Nanobody variants against a Rhizobium DUF6894 protein

The target is a DUF6894 domain-containing protein from Rhizobium, possibly a single domain of it. The site combines a helical face, several strand residues and neighboring loops.

Target sequence: MLYYFNLCSDDWIDIDQQGVDLPTLEDARREADRAAREMVAELVLENRRIDGLRFEIADQDGNRLETVRFRDVIRFE

Starting nanobody: QLQLVESGGGLVQAGGSMRLSCAASRNFDYWHAGWHRQAPGKQRELVAKIFQDDTDYADSVKGRFTISRDNTKNTVYLQMNSLKVEDTAVYYCAAAFGGPLLEYWGQGTQVTVSS

A model of the two together, with the target as the first chain:
């Protein structure tokens, strides 16, 4: 199934018009988590805030399936 | 920080072709990427940009240049065909996300088109 990974903040959105063909929503969640971790690492190195940033995972009809917040991809504890 | 390294520049005859590569030091799948150029005595100008499969080009290069991206290699390409002397410039790769939130540039690669 095609999953679309829209990058969102409070002020802007980058719409994924291409999508990624993945077997399940769990696979799509893992992909968003992977990408978010890499982007969070860069934001941290540049001393930038990450709150409000998230991936919104959508289907081909634009239905919102899942949200992966950048702040939630960082492991604590 | 993300490192961008351009390659593929050099000397080419007018009418010829050349392919530039921009290799990123890590994954940048969801970043905007693009090529800019600066000719002697001129301001840096956008040549081409890509986000996912969405591309855009400066009018001066439309139909001659093609930007593409291979996310498995963390690389963006610029295929330049039908090169003209006025295409002579230093070409810079750039990558950004979140509008101006983060933006990185390569060091540039010289392209020289001789008649």
């Amino acid at each position: 199934m095609l999953y679309y990974f829209n990058l969102c903040s409070d002020d802007w959105i980058d719409i994924d018009q291409q999508g990624v063909d993945l077997p399940t929503l769990e696979d799509a969640r893992r992909e968003a988590d992977r990408a978010a971790r890499e982007m969070v690492a860069e934001l941290v190195l540049e001393n930038r805030r990450i709150d409000g940033l998230r991936f919104e995972i959508a289907d081909q009809d634009g239905n919102r399936l899942e949200t992966v917040r950048f702040r939630d991809v960082i492991r604590f504890e | 920080q993300l490192q961008l390294v351009e390659s593929g520049g050099g000397l080419v005859q007018a009418g010829g072709s050349m392919r530039l590569s921009c290799a990123a030091s890590r994954n940048f799948d969801y970043w905007h990427a693009g090529w800019h150029r600066q000719a002697p005595g001129k301001q840096r100008e956008l040549v081409a940009k890509i986000f996912q499969d969405d591309t855009d080009y400066a009018d001066s290069v439309k139909g001659r240049f093609t930007i593409s991206r291979d996310n498995t290699k963390n690389t963006v390409y610029l295929q330049m065909n039908s090169l003209k002397v006025e295409d002579t410039a230093v070409y810079y790769c750039a990558a950004a996300f979140g509008g101006p939130l983060l933006e990185y540039w390569g060091q540039g690669t010289q392209v020289t088109v001789s008649s």

Every structure and outcome here reflects a computed view of the interface, and none comes from a laboratory measurement. Residues are numbered sequentially along each chain, not by an antibody scheme. Swaps are always in the binder, and each variant is compared with the parent sequence, meaning the best design so far.

Is R26Y/N27R bad news for binding? Yes, predicted binding suffers. In the parent sequence, CDR1 residue Arg26 forms a salt bridge with target Glu42, and Asn27 hydrogen-bonds to target Arg34. The variant cannot be placed reliably, so a lost charge pair and repulsion between arginines are only possible causes.

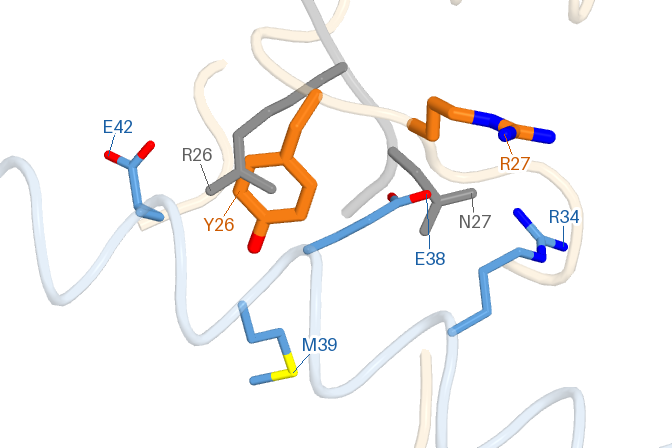
R26Y/N27R near target Arg34, Glu38 and Glu42, with old side chains gray, new ones orange and target residues blue. In every panel, a dashed line is a polar contact in that particular model; the text follows the consensus of the predictions, so the two can differ.

Can N27D/D29E/L101Q be regarded as beneficial? No, it is predicted to be detrimental. Binder Asn27 and Asp29 originally engage target Arg34, while Leu101 in CDR3 rests against target Leu43. Polar glutamine may suit that greasy neighbor poorly, but the new contacts are uncertain.

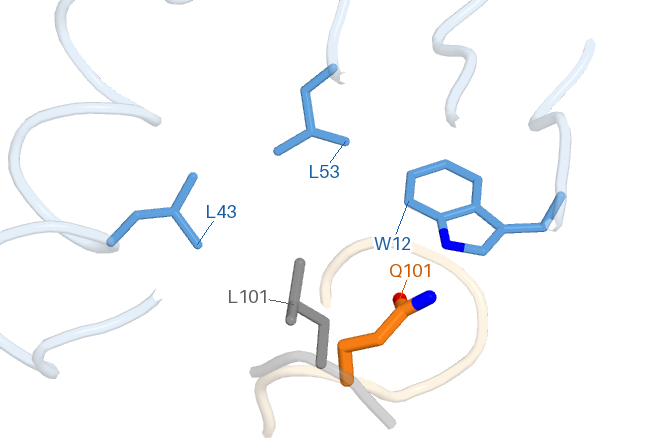
L101Q overlaid on the earlier pose, with target Trp12, Leu43 and Leu53.

What happens to affinity with F51Y/Q52L/D53G? Predicted affinity falls. The original CDR2 residues lie along a target loop, against Asp14, Asp16 and Gln18 respectively. No dependable arrangement emerges for the variant, leaving the cause open.

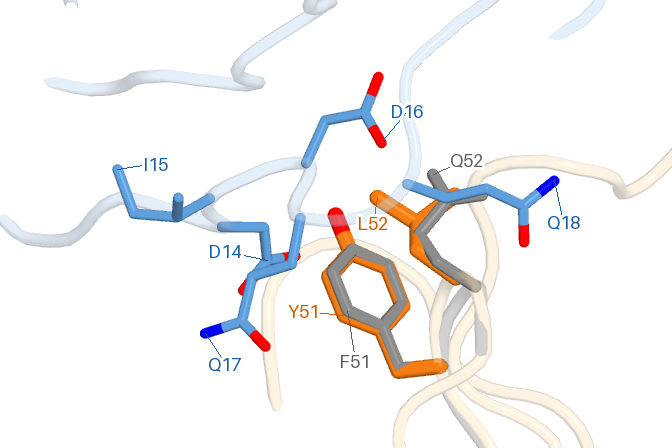
F51Y/Q52L overlaid on the earlier pose, along target Asp14 through Gln18.

Does Y30W/F97V hurt binding? Yes, modelled binding weakens. Binder Tyr30 nestles among target Phe5, Ala35, Met39 and Phe55 and hydrogen-bonds to Glu31, while binder Phe97 covers target Leu7, Met39 and Leu43. Enlarging one side chain and shrinking the other may spoil this hydrophobic fit, though the new geometry is unresolved.

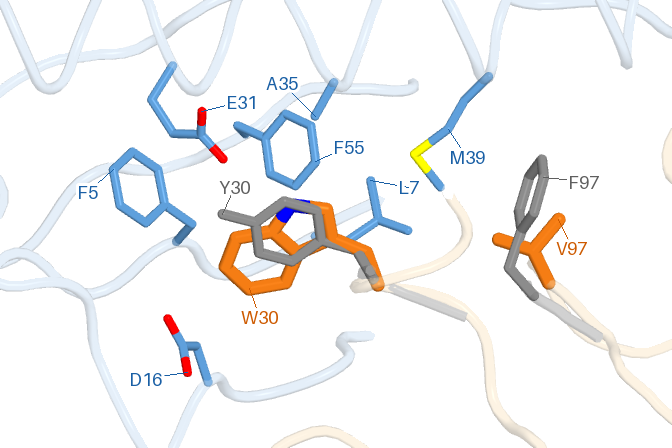
Y30W/F97V overlaid on the earlier pose, among target Phe5, Leu7, Met39 and Phe55.

Does D29R/W31Y/D54V benefit engagement of the target? Yes, the predicted benefit is large, and this variant becomes the parent sequence. Binder Asp29 pairs with target Arg34 but sits near the like-charged Glu31. Arg29 instead forms a salt bridge with target Asp16, hydrogen-bonds to the Gly19 backbone and leans on Val20. Binder position 31 shifts from target Glu42 to Met39, while position 54 still only grazes target Gln17. Better charge matching plausibly helps, but no swap is tested alone.

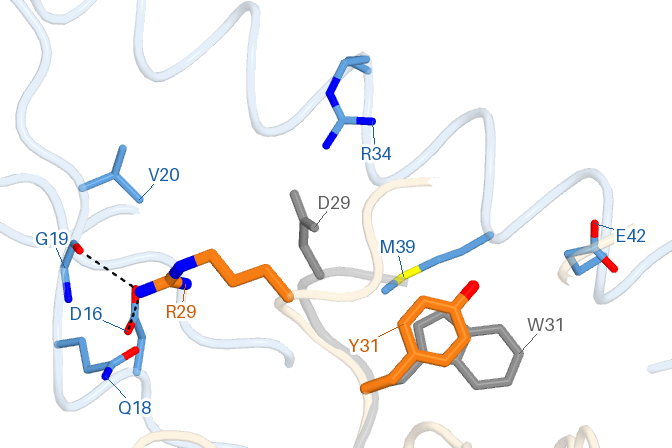
D29R/W31Y with target Asp16, Gly19, Val20, Arg34, Met39 and Glu42.

How does affinity respond to Y31V/F97W? It is predicted to fall sharply. Binder Val31 loses the contact with target Met39, and Trp97 leaves target Leu7 and Leu43 to lie against Glu38, Met39 and Glu42. Binder Tyr30 also loses target Phe5, suggesting a disturbed hydrophobic center.

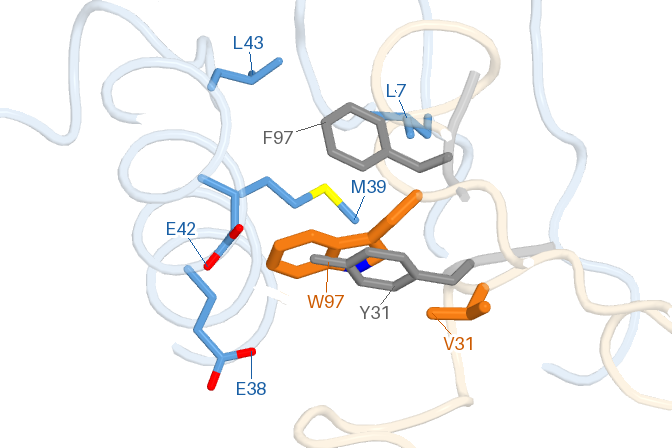
Y31V/F97W with target Leu7, Glu38, Met39, Glu42 and Leu43.

Is Y30V/Q52I/L102V bad for binding? Yes, computed binding suffers greatly. The swaps replace the binder's enclosed Tyr30 ring, its Gln52 against target Asp16 and Gln18, and its Leu102 against the target helix. The valines may be too short to fill those spaces, but there is no trustworthy pose to check.

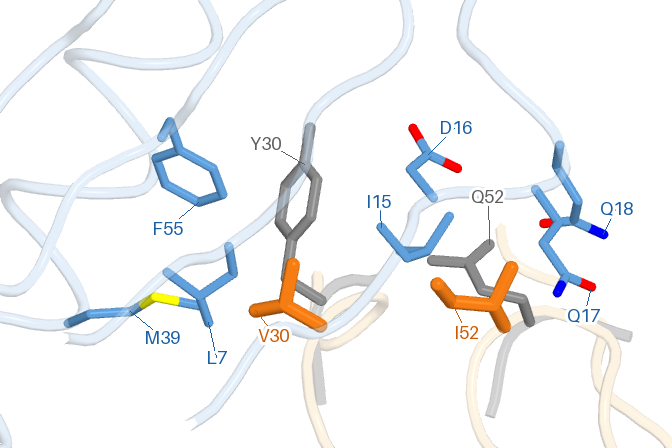
Y30V/Q52I overlaid on the earlier pose, with target Asp16, Gln18, Met39 and Phe55.

Can R26Y/R29H/D53T be called helpful? No, it is predicted to be very harmful. It removes binder arginines that pair with target Glu38, Glu42 and Asp16, along with an aspartate bonded to target Gln18. The variant's placement is uncertain, but losing positive charge probably suits this acidic surface poorly.

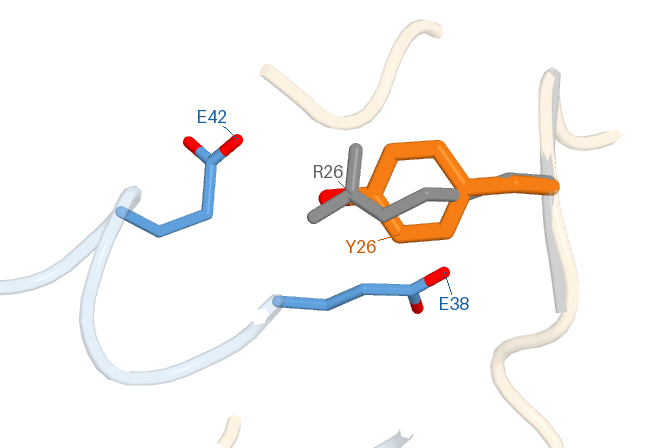
R26Y overlaid on the earlier pose, beside target Glu38 and Glu42.

What does D53G/V54N/A96I do to affinity? Predicted affinity holds about steady, and the parent sequence stays. Binder Gly53 gives up a hydrogen bond to target Gln18, Asn54 gains one to target Gln17, and position 96 still makes no lasting contact. The gains and losses may cancel.

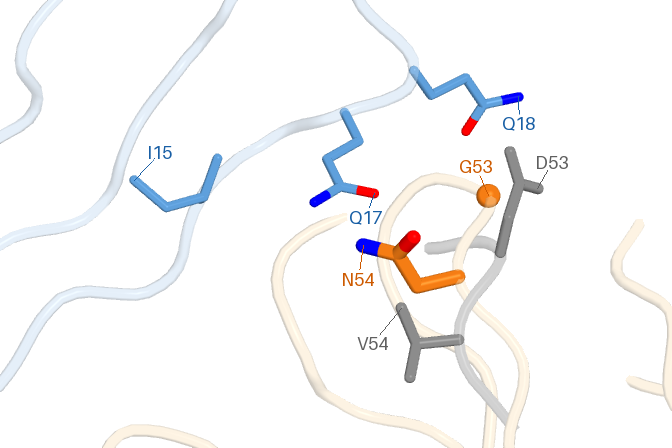
D53G/V54N with target Ile15, Gln17 and Gln18.

Does Y31M/Y104N spell trouble for binding? Yes, expected binding declines. Binder Tyr31 rests on target Met39, and Tyr104 in CDR3 hydrogen-bonds to target Glu42. Neither replacement keeps a steady hold, and new contacts elsewhere in CDR3 apparently fail to compensate.

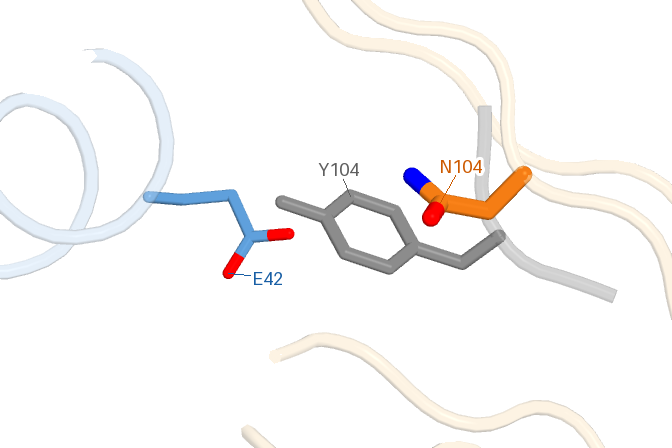
Y104N beside target Glu42.

Is F51Y/Q52R/P100G beneficial for engagement? No, it is computed to be detrimental. Binder Tyr51 adds a hydrogen bond to the backbone of target Asp14, and Arg52 pairs with target Asp16 and reaches the Phe5 backbone. Binder position 100 has no stable contact either way. These favorable-looking contacts do not explain the decline.

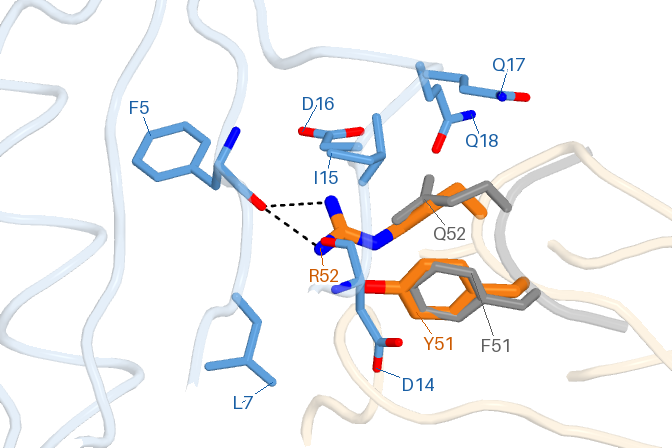
F51Y/Q52R with target Phe5, Asp14, Asp16 and Gln18.

What happens to affinity when R26E/G98L/Y104R is introduced? Modelled affinity drops steeply, and no reliable complex emerges. Binder Glu26 would bring negative charge toward target Glu38 and Glu42, and Leu98 might crowd the spot where glycine skims target Trp12 and Asp14. The binder also gives up its Tyr104 ring against target Glu42.

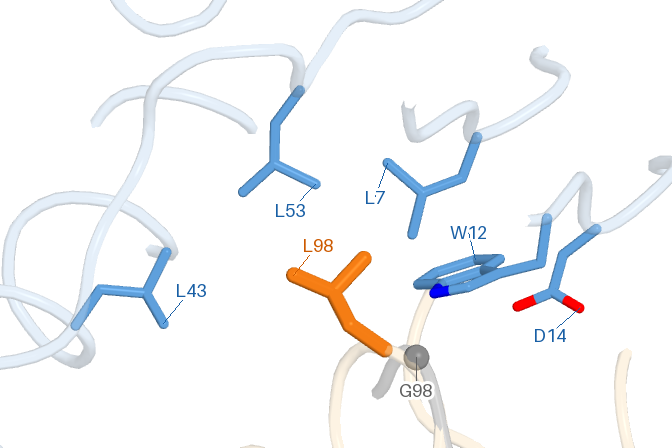
G98L among target Leu7, Trp12, Asp14, Leu43 and Leu53.

Is F51W/G98D bad news for binding? Yes, predicted binding suffers badly. Binder Trp51 stays against target Asp14 and bonds to the Ile15 backbone, while Asp98 presses on target Trp12. No lost contact accounts for the result, though a carboxylate near target Asp14 and hydrophobic side chains could be costly.

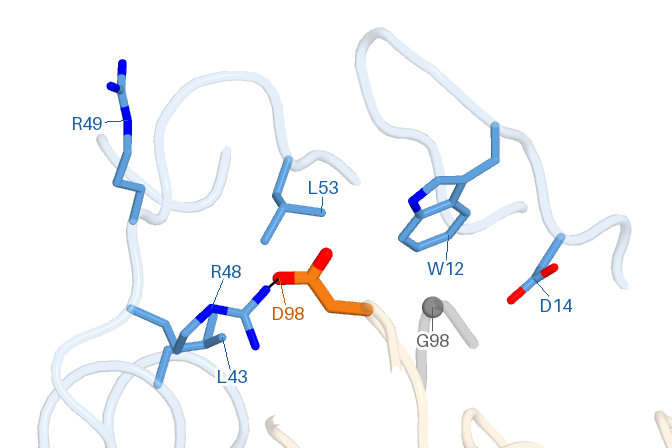
G98D with target Trp12, Asp14, Leu43 and Leu53.

Does R29A/F51Y/Q52R help the binder engage? No, it is predicted to do great harm, and the pose is unsettled. The same CDR2 swaps cost less alongside P100G. That points to the loss of binder Arg29, since alanine cannot form its salt bridge with target Asp16, but the comparison is imperfect.

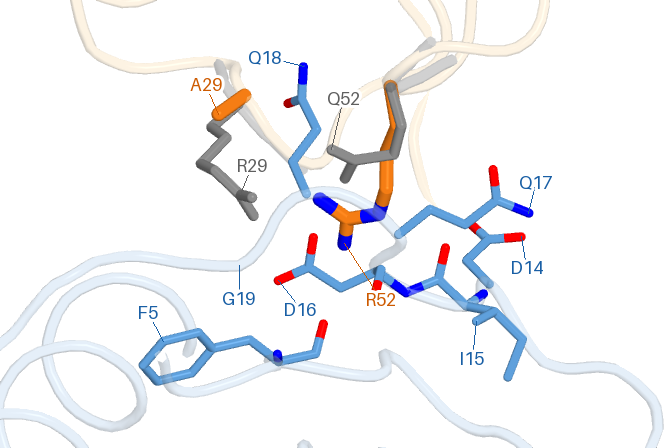
R29A/Q52R overlaid on the earlier pose, with target Asp16, Gln18 and Gly19.

Where does affinity go with F51Y/Q52R/D53G? Computed affinity falls. Binder Arg52 again pairs with target Asp16, but Gly53 hardly reaches target Gln18, and binder His32 no longer rests against target Asp14. Every variant containing F51Y/Q52R fares worse, so an added salt bridge is no guarantee of improvement.

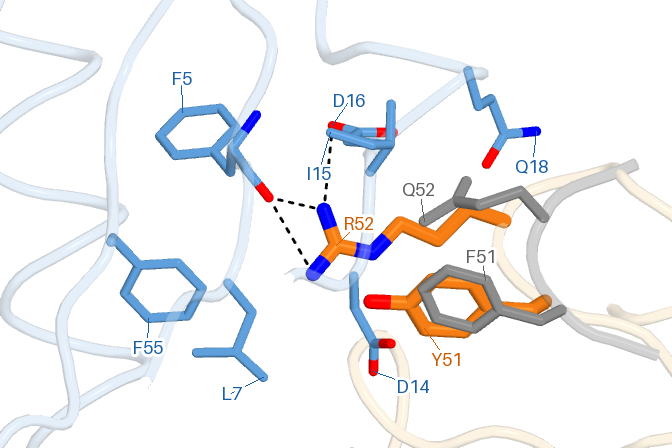
F51Y/Q52R with target Phe5, Asp14, Asp16 and Phe55.

Does D53S/G99P harm binding? No, predicted binding rises, and both swaps enter the parent sequence. Binder Ser53 lets go of the hydrogen bond to target Gln18, while Pro99 settles against target Trp12, where glycine has no steady contact. Proline may add nonpolar contact and stiffen CDR3, though its share cannot be separated from that of serine.

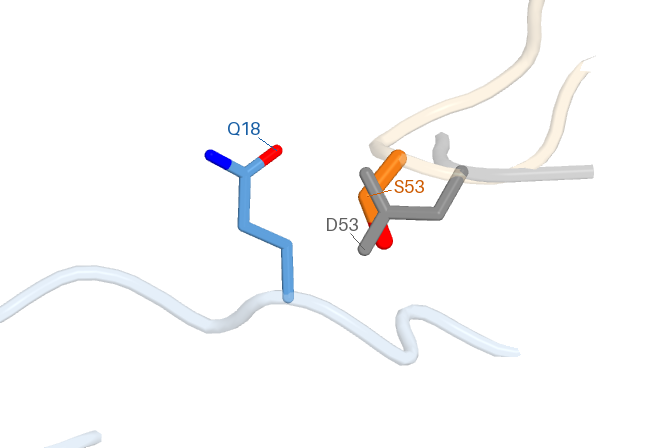
D53S beside target Gln18.

Can N27D/R29I/S53A be regarded as beneficial? No, it is predicted to be highly detrimental. Binder Ile29 loses the arginine's hold on target Asp16, Gly19 and Val20. Binder Asp27 gains a salt bridge with target Arg34 but approaches the like-charged Glu38, and binder position 53 changes little. The result again suggests that Arg29 matters.

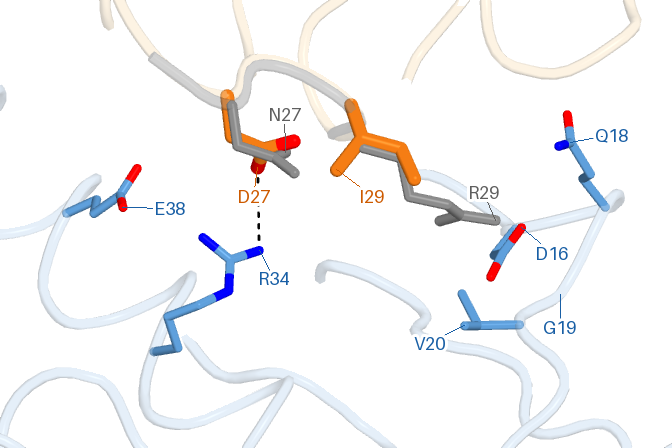
N27D/R29I with target Asp16, Gly19, Val20, Arg34 and Glu38.

How does affinity change with R26K/P99Y/L101G? Predicted affinity rises, making this the parent sequence. Binder Lys26 keeps the salt bridge with target Glu42. Tyr99 trades target Trp12 for Leu43, Arg48, Arg49 and Leu53, and hydrogen-bonds to the Arg49 backbone. Binder Gly101 gives up target Leu43 and Leu53 and bonds through its backbone to Arg48. Removing the leucine may make room for the tyrosine.

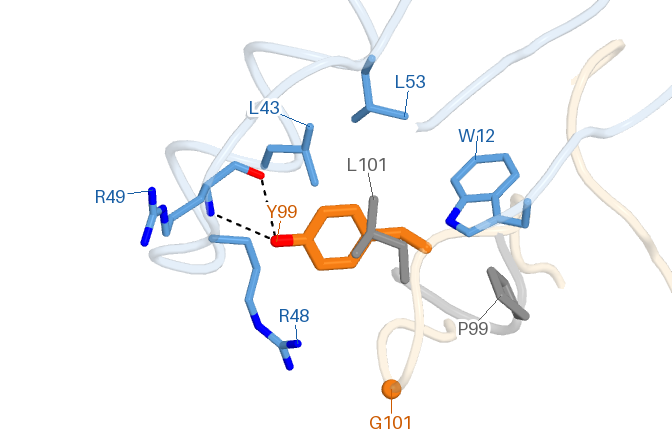
P99Y/L101G with the old binder overlaid on the new pose, near target Trp12, Leu43, Arg48, Arg49 and Leu53.

Is Y30L/Y104R bad for binding? Yes, modelled binding suffers heavily. Binder Leu30 keeps part of the pocket but loses target Met39 and the hydrogen bond to Glu31. Binder Arg104 pairs with target Glu42 and Glu46, yet binder Lys26 moves from target Glu42 to Glu38, and binder Arg29 loses its bridge to target Asp16. The new charge pairs apparently cannot offset these losses.

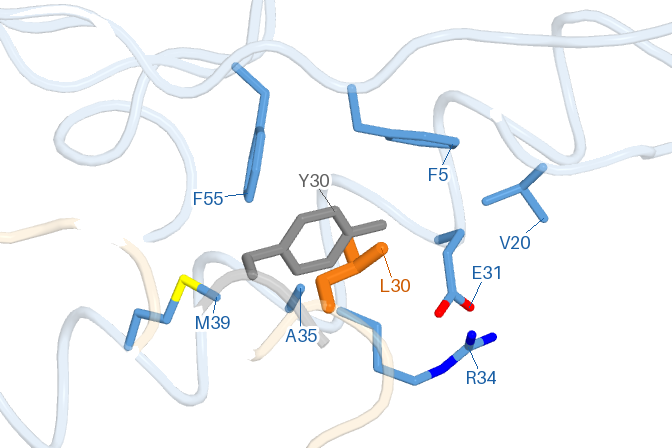
Y30L among target Phe5, Glu31, Ala35, Met39 and Phe55.

The best design overall carries R26K/D29R/W31Y/D53S/D54V/G99Y/L101G. It is predicted to bind far better than the start, with a confidently modelled interface.

Final sequence: QLQLVESGGGLVQAGGSMRLSCAASKNFRYYHAGWHRQAPGKQRELVAKIFQSVTDYADSVKGRFTISRDNTKNTVYLQMNSLKVEDTAVYYCAAAFGYPGLEYWGQGTQVTVSS

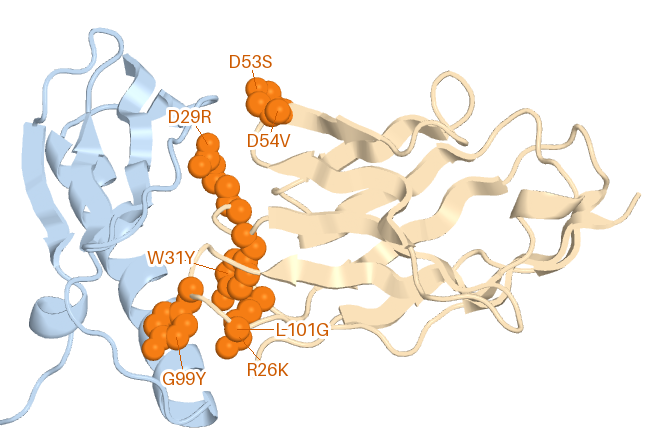
The whole final complex, with the target pale blue, the binder pale orange and side chains that differ from the start as orange spheres.

The predictions favor a binder that covers this target's hydrophobic center with aromatic rings and meets its acidic edges with well-placed positive charge. In CDR1, that means lysine or arginine at 26 for target Glu42, arginine at 29 for target Asp16, and tyrosines at 30 and 31 around target Met39. In CDR3, they favor Phe97 on the hydrophobic patch, glycine at 98, Tyr99 together with Gly101 near target Arg48, and Tyr104 against the target helix. In CDR2, Phe51 and Gln52 are best kept, while positions 53 and 54 appear more tolerant.

Because the swaps come in groups, these preferences are inferences. The predictions argue against resizing the central aromatics, removing binder Arg29, placing acids at 26 or 98, and adding arginine at 52 or 104 merely because a target carboxylate is within reach.